# Fitting a minibinder to a charged and aromatic surface

How can a binder cover exposed aromatic rings while also suiting the charged and polar groups around them? That is the problem posed by this largely helical site on a DUF2481 domain-containing protein. Acidic and basic residues lie close together here, so a side chain that attracts one neighbor may repel the next. All structures and outcomes described here are computed, and none has been measured.

Target sequence: MAVLEVTENKARQREIISYITNNDLPHNELKELQRELNQLMNRNTEEKKKDYWNKTIKRFIGNKQWNDITVAEFVEIRHAGVPGDAIADYFKIARSTIFNFTQRNKEEYHRRFNTGIYHKSKEFWND

Starting minibinder, 86 residues: MTKEEILAKFDEIIELAQSKDDKKLLKDIKKEMKKIKNPEDIEKMGKLIEELEEAAKKEAKDGSKDEVDDQLDDILDFITFAEEKQ

Predicted structure:
């Protein structure tokens, strides 16, 4: 109930932008509205990122359960820019379960995973 | 920064962790960090721990875990690569 829906979030963003643009505001009021705008934009961006991550994971693995995921599939998900915490959230597993998976399979994981590809993909999403 | 100093700083981060799952993960990471012997890798560990500490301070201030989660990903990947070279 206290959390704005996505549509209401965007409507509030547009309201703030219009108000700031069309008025000569006191410094303190401007700073408070800019802070609210930043919070609304960050929340909307996070929800969009989460939707992308869930769809990306689903695209690579379909309906597979965590116990059926191969190292190759895990690496493809990571190379799409999906962080480890998002993978853990998708499968409803602990972050330590992911760490144990990569440690148990570390030779194959090291051969397949390229940190540069992950970071380049992650930077794309932060833009 | 010495390996002993790095591990001591990591212990401080473990005590600050609020969930049992986070503490478990950090303890597992520490166990693997103890195995690293290469001086170049120890220097990289030091930089990664400093970045994690700064991310943890930001989380304490504003509640955002985004930077902590990013630094943990980098640390986990670093451990995997460092151990492969041993």
């Amino acid at each position: 109930m206290a959390v704005l829906e996505v549509t209401e979030n965007k409507a509030r963003q547009r309201e703030i932008i219009s108000y700031i643009t069309n008025n000569d505001l006191p410094h303190n009021e401007l700073k408070e509205l800019q802070r609210e705008l930043n919070q609304l934009m960050n929340r909307n961006t996070e929800e969009k990122k989460k939707d992308y991550w869930n769809k990306t994971i689903k695209r690579f693995i379909g309906n597979k359960q965590w116990n059926d995921i191969t190292v190759a599939e895990f690496v493809e998900i990571r190379h799409a820019g999906v962080p480890g915490d998002a993978i853990a959230d998708y499968f409803k597993i602990a972050r330590s379960t992911i760490f144990n998976f990569t440690q148990r399979n570390k030779e194959e994981y090291h051969r397949r995973f390229n940190t540069g590809i992950y970071h380049k993909s992650k930077e794309f999403w932060n833009d | 920064m010495t390996k002993e100093e790095i591990l001591a700083k990591f212990d401080e981060i473990i005590e600050l962790a609020q969930s049992k799952d986070d503490k478990k993960l950090l303890k597992d990471i520490k166990k693997e960090m103890k195995k690293i012997k290469n001086p170049e890798d120890i220097e990289k560990m030091g930089k990664l721990i400093e970045e994690l500490e700064e991310a943890a301070k930001k989380e304490a201030k504003d509640g955002s875990k985004d930077e902590v989660d990013d630094q943990l990903d980098d640390i986990l990947d670093f451990i995997t690569f460092a151990e492969e070279k041993q």

Helix 4 of the binder supplies most of the interface and presents a row of acidic side chains, while helix 2 rests against the target's F99. Each trial makes one substitution in the current lead, meaning the best design so far, and is compared with it.

## The early turns of helix 4

What happens when D69N replaces an acid on helix 4 with an amide? The variant scores above the starting design and becomes the current lead. The binder's D69 forms a salt bridge with the target's R95, but also lies against the negatively charged D85. N69 hydrogen bonds to both target residues. Relief from charge repulsion probably outweighs the lost salt bridge.

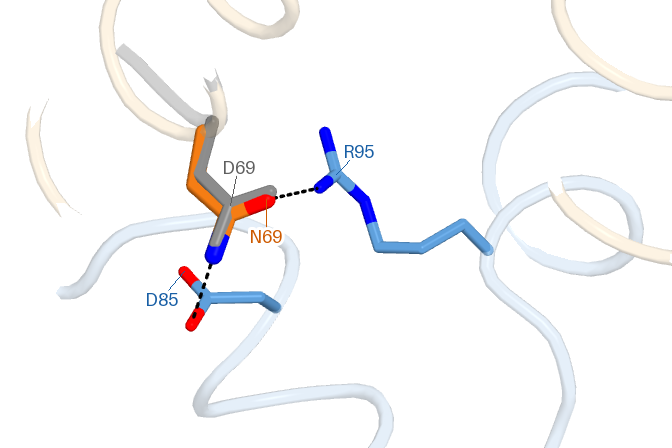
D69N beside the target's D85 and R95, with the old side chain in gray, the new one in orange and target residues in blue. Each close-up shows one of several predicted models, with close polar atoms joined by dashes; a bond that most other predictions lack is treated as absent in the text.

## Around the target's F99

How does a hydrophobic side chain on helix 2, D28L, fare? It scores about level with the current lead and is not kept. D28 touches the target's F99, while leucine reaches both F99 and S96, and the binder's L72 settles against the target's R95. The added packing brings no clear predicted benefit.

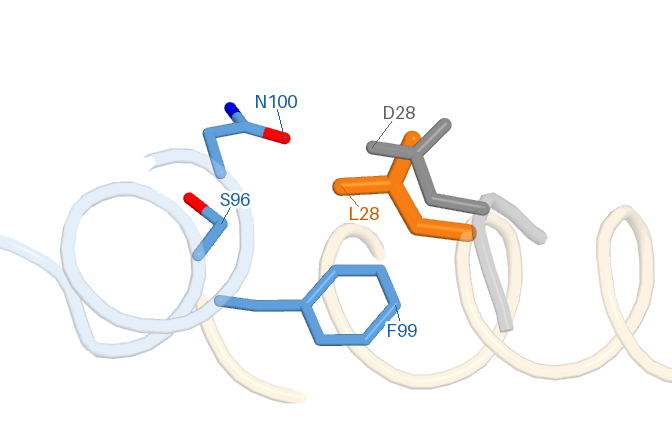
D28L with the target's S96, F99 and N100.

What if D28G removes that side chain altogether? The outcome is essentially unchanged, and D28 stays. Glycine only grazes the target's F99, while the binder's D21 gains hydrogen bonds to the target's S96 and the backbone of R95. Since aspartate, leucine and glycine perform alike, position 28 seems to matter little.

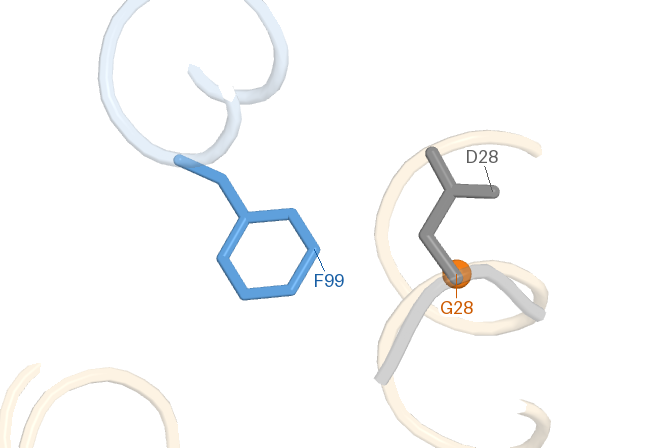
D28G next to the target's F99.

Does L76M, which exchanges one hydrophobic residue for another on helix 4, make a difference? It outperforms the current lead in silico and is carried forward. Both side chains lie against the target's F99, so the contacts alone do not explain the gain. Methionine is unbranched and flexible, with a polarizable sulfur, and may fit the aromatic ring more comfortably.

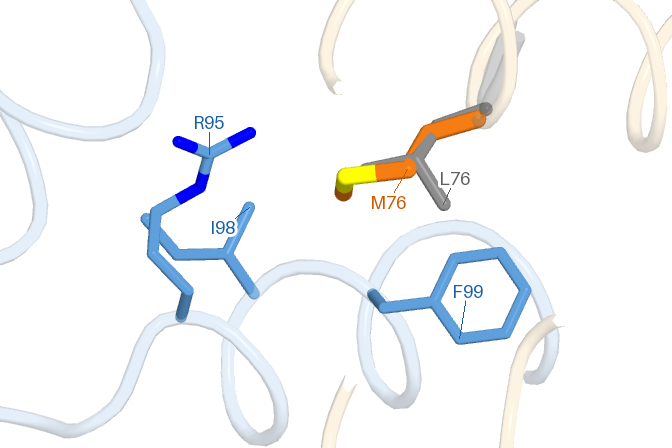
L76M among the target's R95, I98 and F99.

## The C-terminal turns of helix 4

What does a positive charge do when introduced by I79K? The design scores much as the current lead does, so I79 remains. Isoleucine rests on the target's F99, whereas lysine merely brushes H110. The binder's T80 loses its contacts with the target's Q103, Y109 and K106, while binder residues L72, D73 and F81 gain packing against R95, P83 and F99, respectively. These shifts may offset one another.

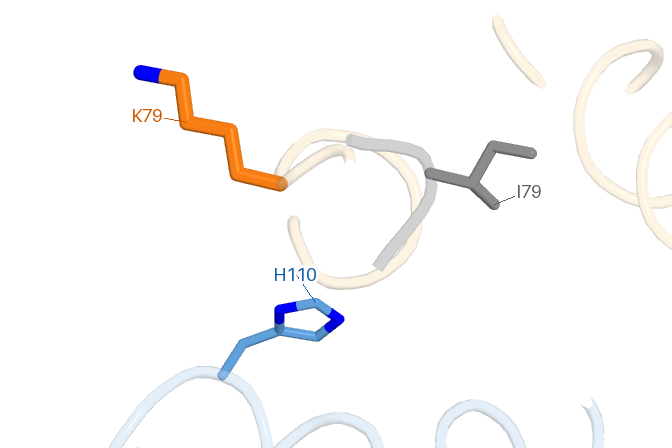
I79K near the target's H110, with the old binder laid onto the new pose.

How does the design respond when E84A trims a glutamate to a methyl group? It scores far above the current lead and takes its place. E84 lies against the target's H110, and alanine touches both H110 and K106. Elsewhere, the binder's E32, T80 and F81 gain contacts with the target's Q103, T102 and Y109, respectively, while I79 leaves F99 and T80 leaves Y109.

A small, helix-favoring residue may let this end of the binder seat more snugly. Removing a charge near the target's E107, which E84 touches in the starting design, could also help.

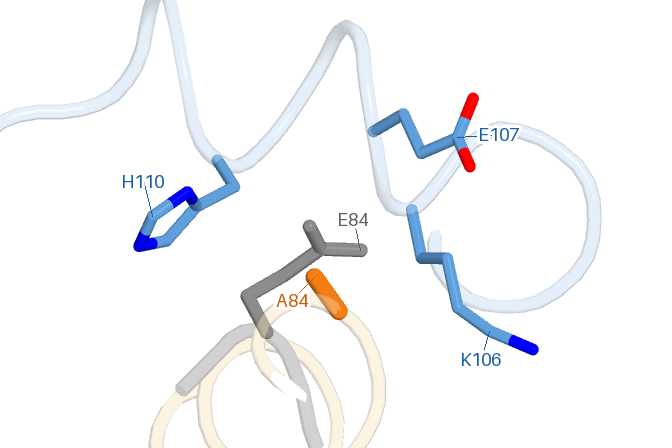
E84A with the target's K106, E107 and H110.

Is one small polar residue interchangeable with another in T80N? This variant underperforms in silico, and T80 is retained. Threonine hydrogen bonds to the target's Q103 and nestles against T102 and K106. Asparagine bonds instead to the backbone of T102 and touches K106 and Y109. The binder's F81 also loses the target's Y109 and T115, and A84 loses K106, suggesting that threonine's shape and hydrogen bond help position its neighbors.

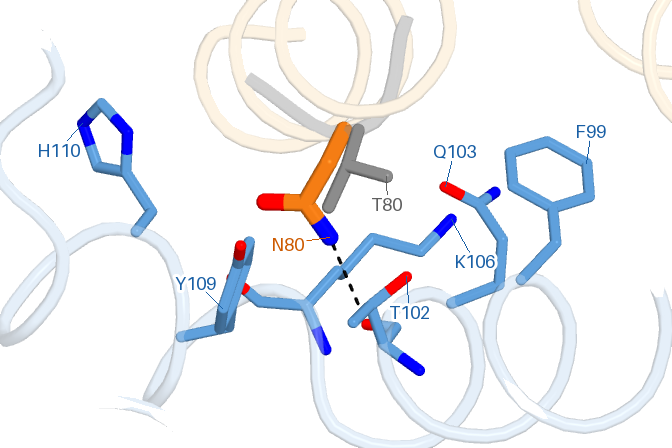
T80N amid the target's F99, T102, Q103, K106, Y109 and H110.

## Charged and polar positions on both helices

What follows when N69R sets a positive charge beside the target's D85? The result is about even with the current lead, which keeps N69. Asparagine's side-chain hydrogen bonds to the target's D85 and R95 give way to salt bridges with E46 and D85, plus new packing against W53 and P83. However, arginine also approaches the target's positively charged K49, which may cancel those gains. Taken with D69N, this suggests that avoiding a negative charge here matters more than forming a salt bridge.

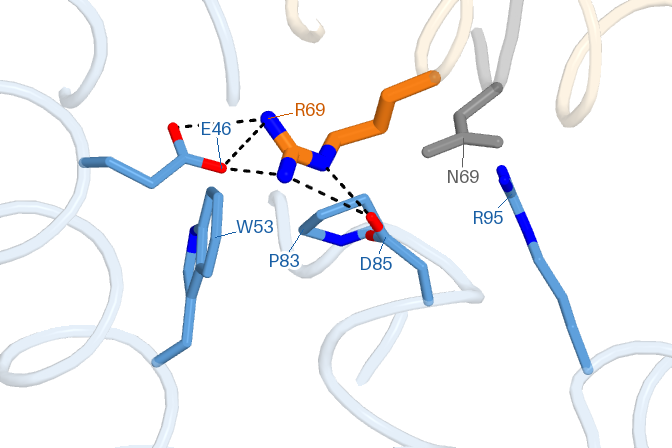
N69R with the target's E46, W53, P83, D85 and R95.

Does shortening a glutamate on helix 2 through E32A change the prediction? It makes little difference and is set aside. E32 touches the target's F99 and Q103, and alanine keeps only F99. Meanwhile, the binder's E83 trades its salt bridge with the target's K106 for a hydrogen bond to Q103. Neither length nor charge appears essential at position 32.

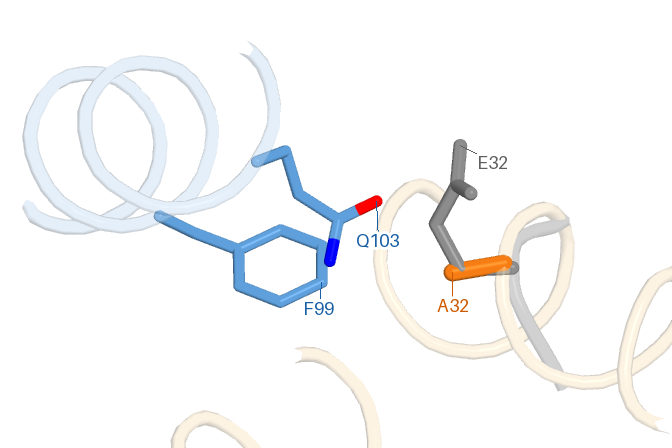
E32A beside the target's F99 and Q103.

What is the effect of D77M, which puts a nonpolar side chain in the middle of helix 4? It scores below the current lead, so D77 stays. Aspartate forms a salt bridge with the target's R78, hydrogen bonds to Y109 and touches F113. Methionine lies against F113 and Y118 but makes neither polar interaction. The binder's D73 also switches its salt bridge from the target's R95 to R78, and the binder's D74 loses its hydrogen bond to H119. Despite the surrounding rings, this spot seems to favor a carboxylate that ties the polar groups together.

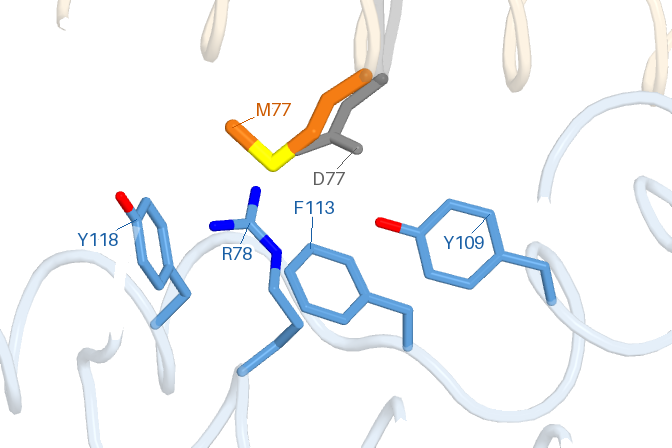
D77M among the target's R78, Y109, F113 and Y118.

## The patch around the target's H110 and F113

How does a smaller, more polar ring perform in F81H? It roughly matches the current lead and is not adopted. The binder's F81 contacts the target's Y109, H110, F113 and T115. Histidine keeps all but T115 and adds a hydrogen bond to H110, while the binder's T80 picks up Y109. The new interactions may make up for the smaller ring.

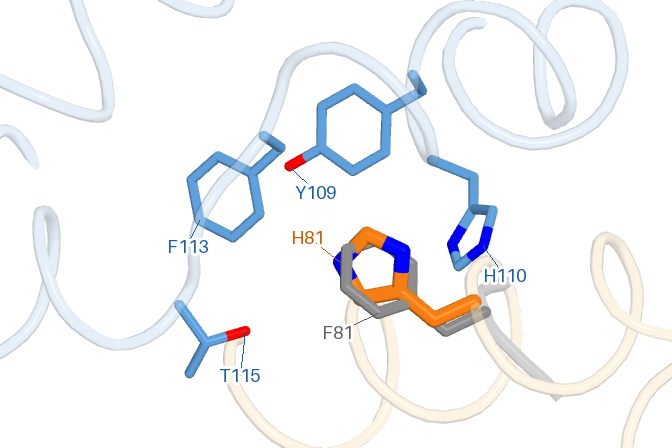
F81H with the target's Y109, H110, F113 and T115.

What if F81N replaces the ring with a short amide? Again there is no clear change, and F81 remains. Of phenylalanine's partners on the target, asparagine keeps only H110, to which it also hydrogen bonds. The binder's T80 once more meets the target's Y109. An aromatic side chain appears dispensable here.

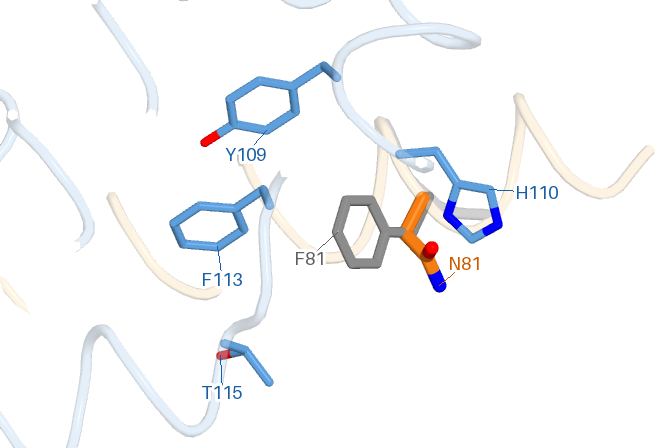
F81N facing the target's Y109, H110, F113 and T115.

Where does the flexible, nonpolar side chain of F81M leave the design? It scores on a par with the current lead and is not carried forward. Methionine touches only the target's H110, giving up Y109, F113 and T115 without adding a hydrogen bond. Compensation by hydrogen bonding therefore cannot explain all three substitutions. More likely, F81's broad contact contributes less than its size suggests.

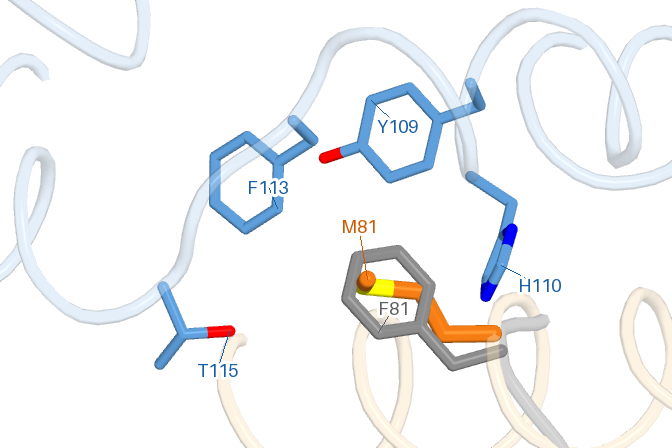
F81M alongside the target's Y109, H110, F113 and T115.

## Along the target helix from R95 to Q103

What comes of enlarging a side chain on helix 4 with L72Y? The variant performs about the same in silico, so L72 is kept. Leucine scarcely reaches the target's R95, whereas tyrosine lies against it. The binder's D73 and E83 also gain hydrogen bonds to the target's Y118 and Q103, respectively. Aromatic rings often pair well with arginine, but these contacts yield no evident advantage.

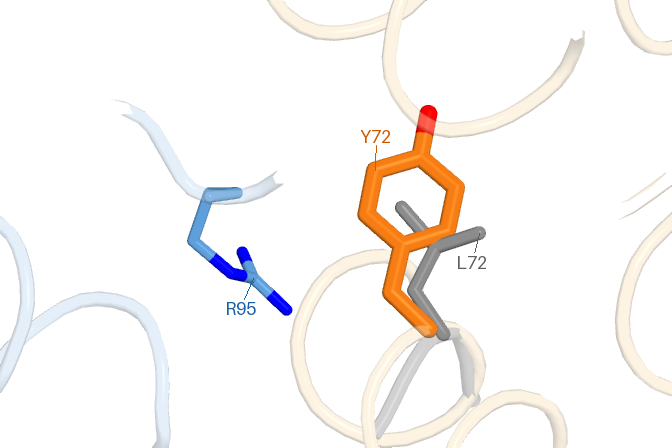
L72Y next to the target's R95.

Does it matter when K24S removes a positive charge from helix 2? The prediction hardly moves, and K24 stays. Lysine only skims the target's S96, and serine makes no consistent contact. Although the binder's L72 gains packing against the target's R95 and its E83 bonds to Q103, position 24 itself seems too peripheral to have much influence.

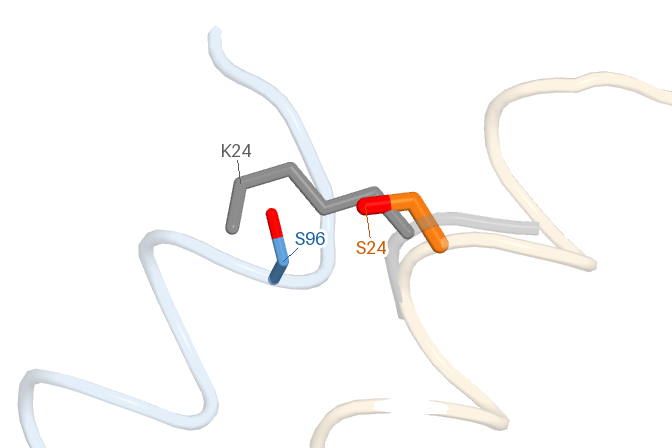
K24S near the target's S96.

How does a shorter, neutral polar residue fare in E32N? It scores close to the current lead, which retains E32. Asparagine keeps glutamate's contact with the target's F99 but loses Q103, and the binder's E83 again exchanges the target's K106 for Q103. This echoes E32A and supports reading position 32 as tolerant.

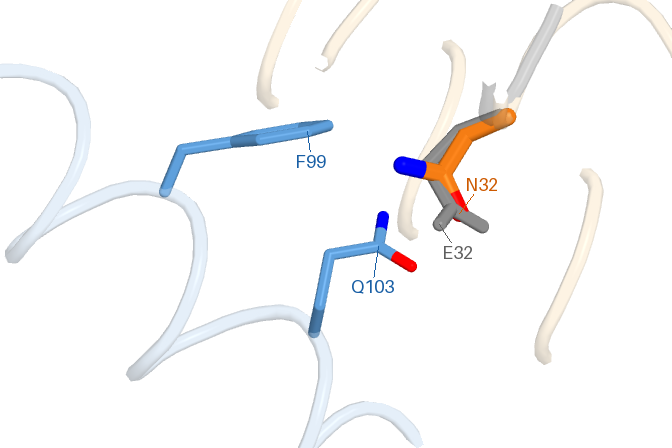
E32N with the target's F99 and Q103.

## The interface as a whole

The best design is D69N+L76M+E84A, which scores far above the starting design in silico.

Its sequence: MTKEEILAKFDEIIELAQSKDDKKLLKDIKKEMKKIKNPEDIEKMGKLIEELEEAAKKEAKDGSKDEVNDQLDDIMDFITFAEAKQ

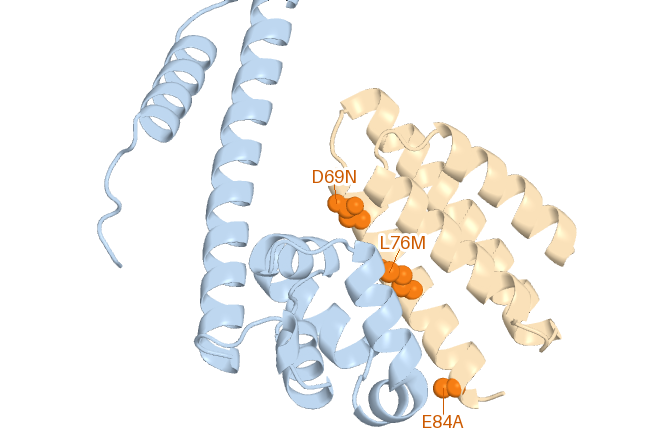
The whole complex, with the target in pale blue, the binder in pale orange and the side chains of D69N+L76M+E84A as orange spheres.

The predictions favor a binder whose helix 4 carries the interface with carefully placed polar groups. Aspartate suits position 77, where it meets the target's R78 and Y109, and threonine suits position 80, beside the target's T102, Q103 and K106. The binder's D70, D73, D74 and E83 add modelled polar contacts with the target's K122, R95, H119 and K106, respectively, though no trial tests them directly.

At binder position 69, beside the target's D85, asparagine is favored over aspartate, and arginine does about as well. Methionine is preferred to leucine at position 76, against the target's F99. Alanine is strongly preferred to glutamate at position 84, against the target's K106 and H110. Binder positions 24, 28, 32, 72, 79 and 81 tolerate the substitutions tried, and extra contacts there bring no clear gain. For predicted binding, the things to avoid are an acid at 69, glutamate at 84, asparagine at 80, and trading the carboxylate at 77 for hydrophobic packing.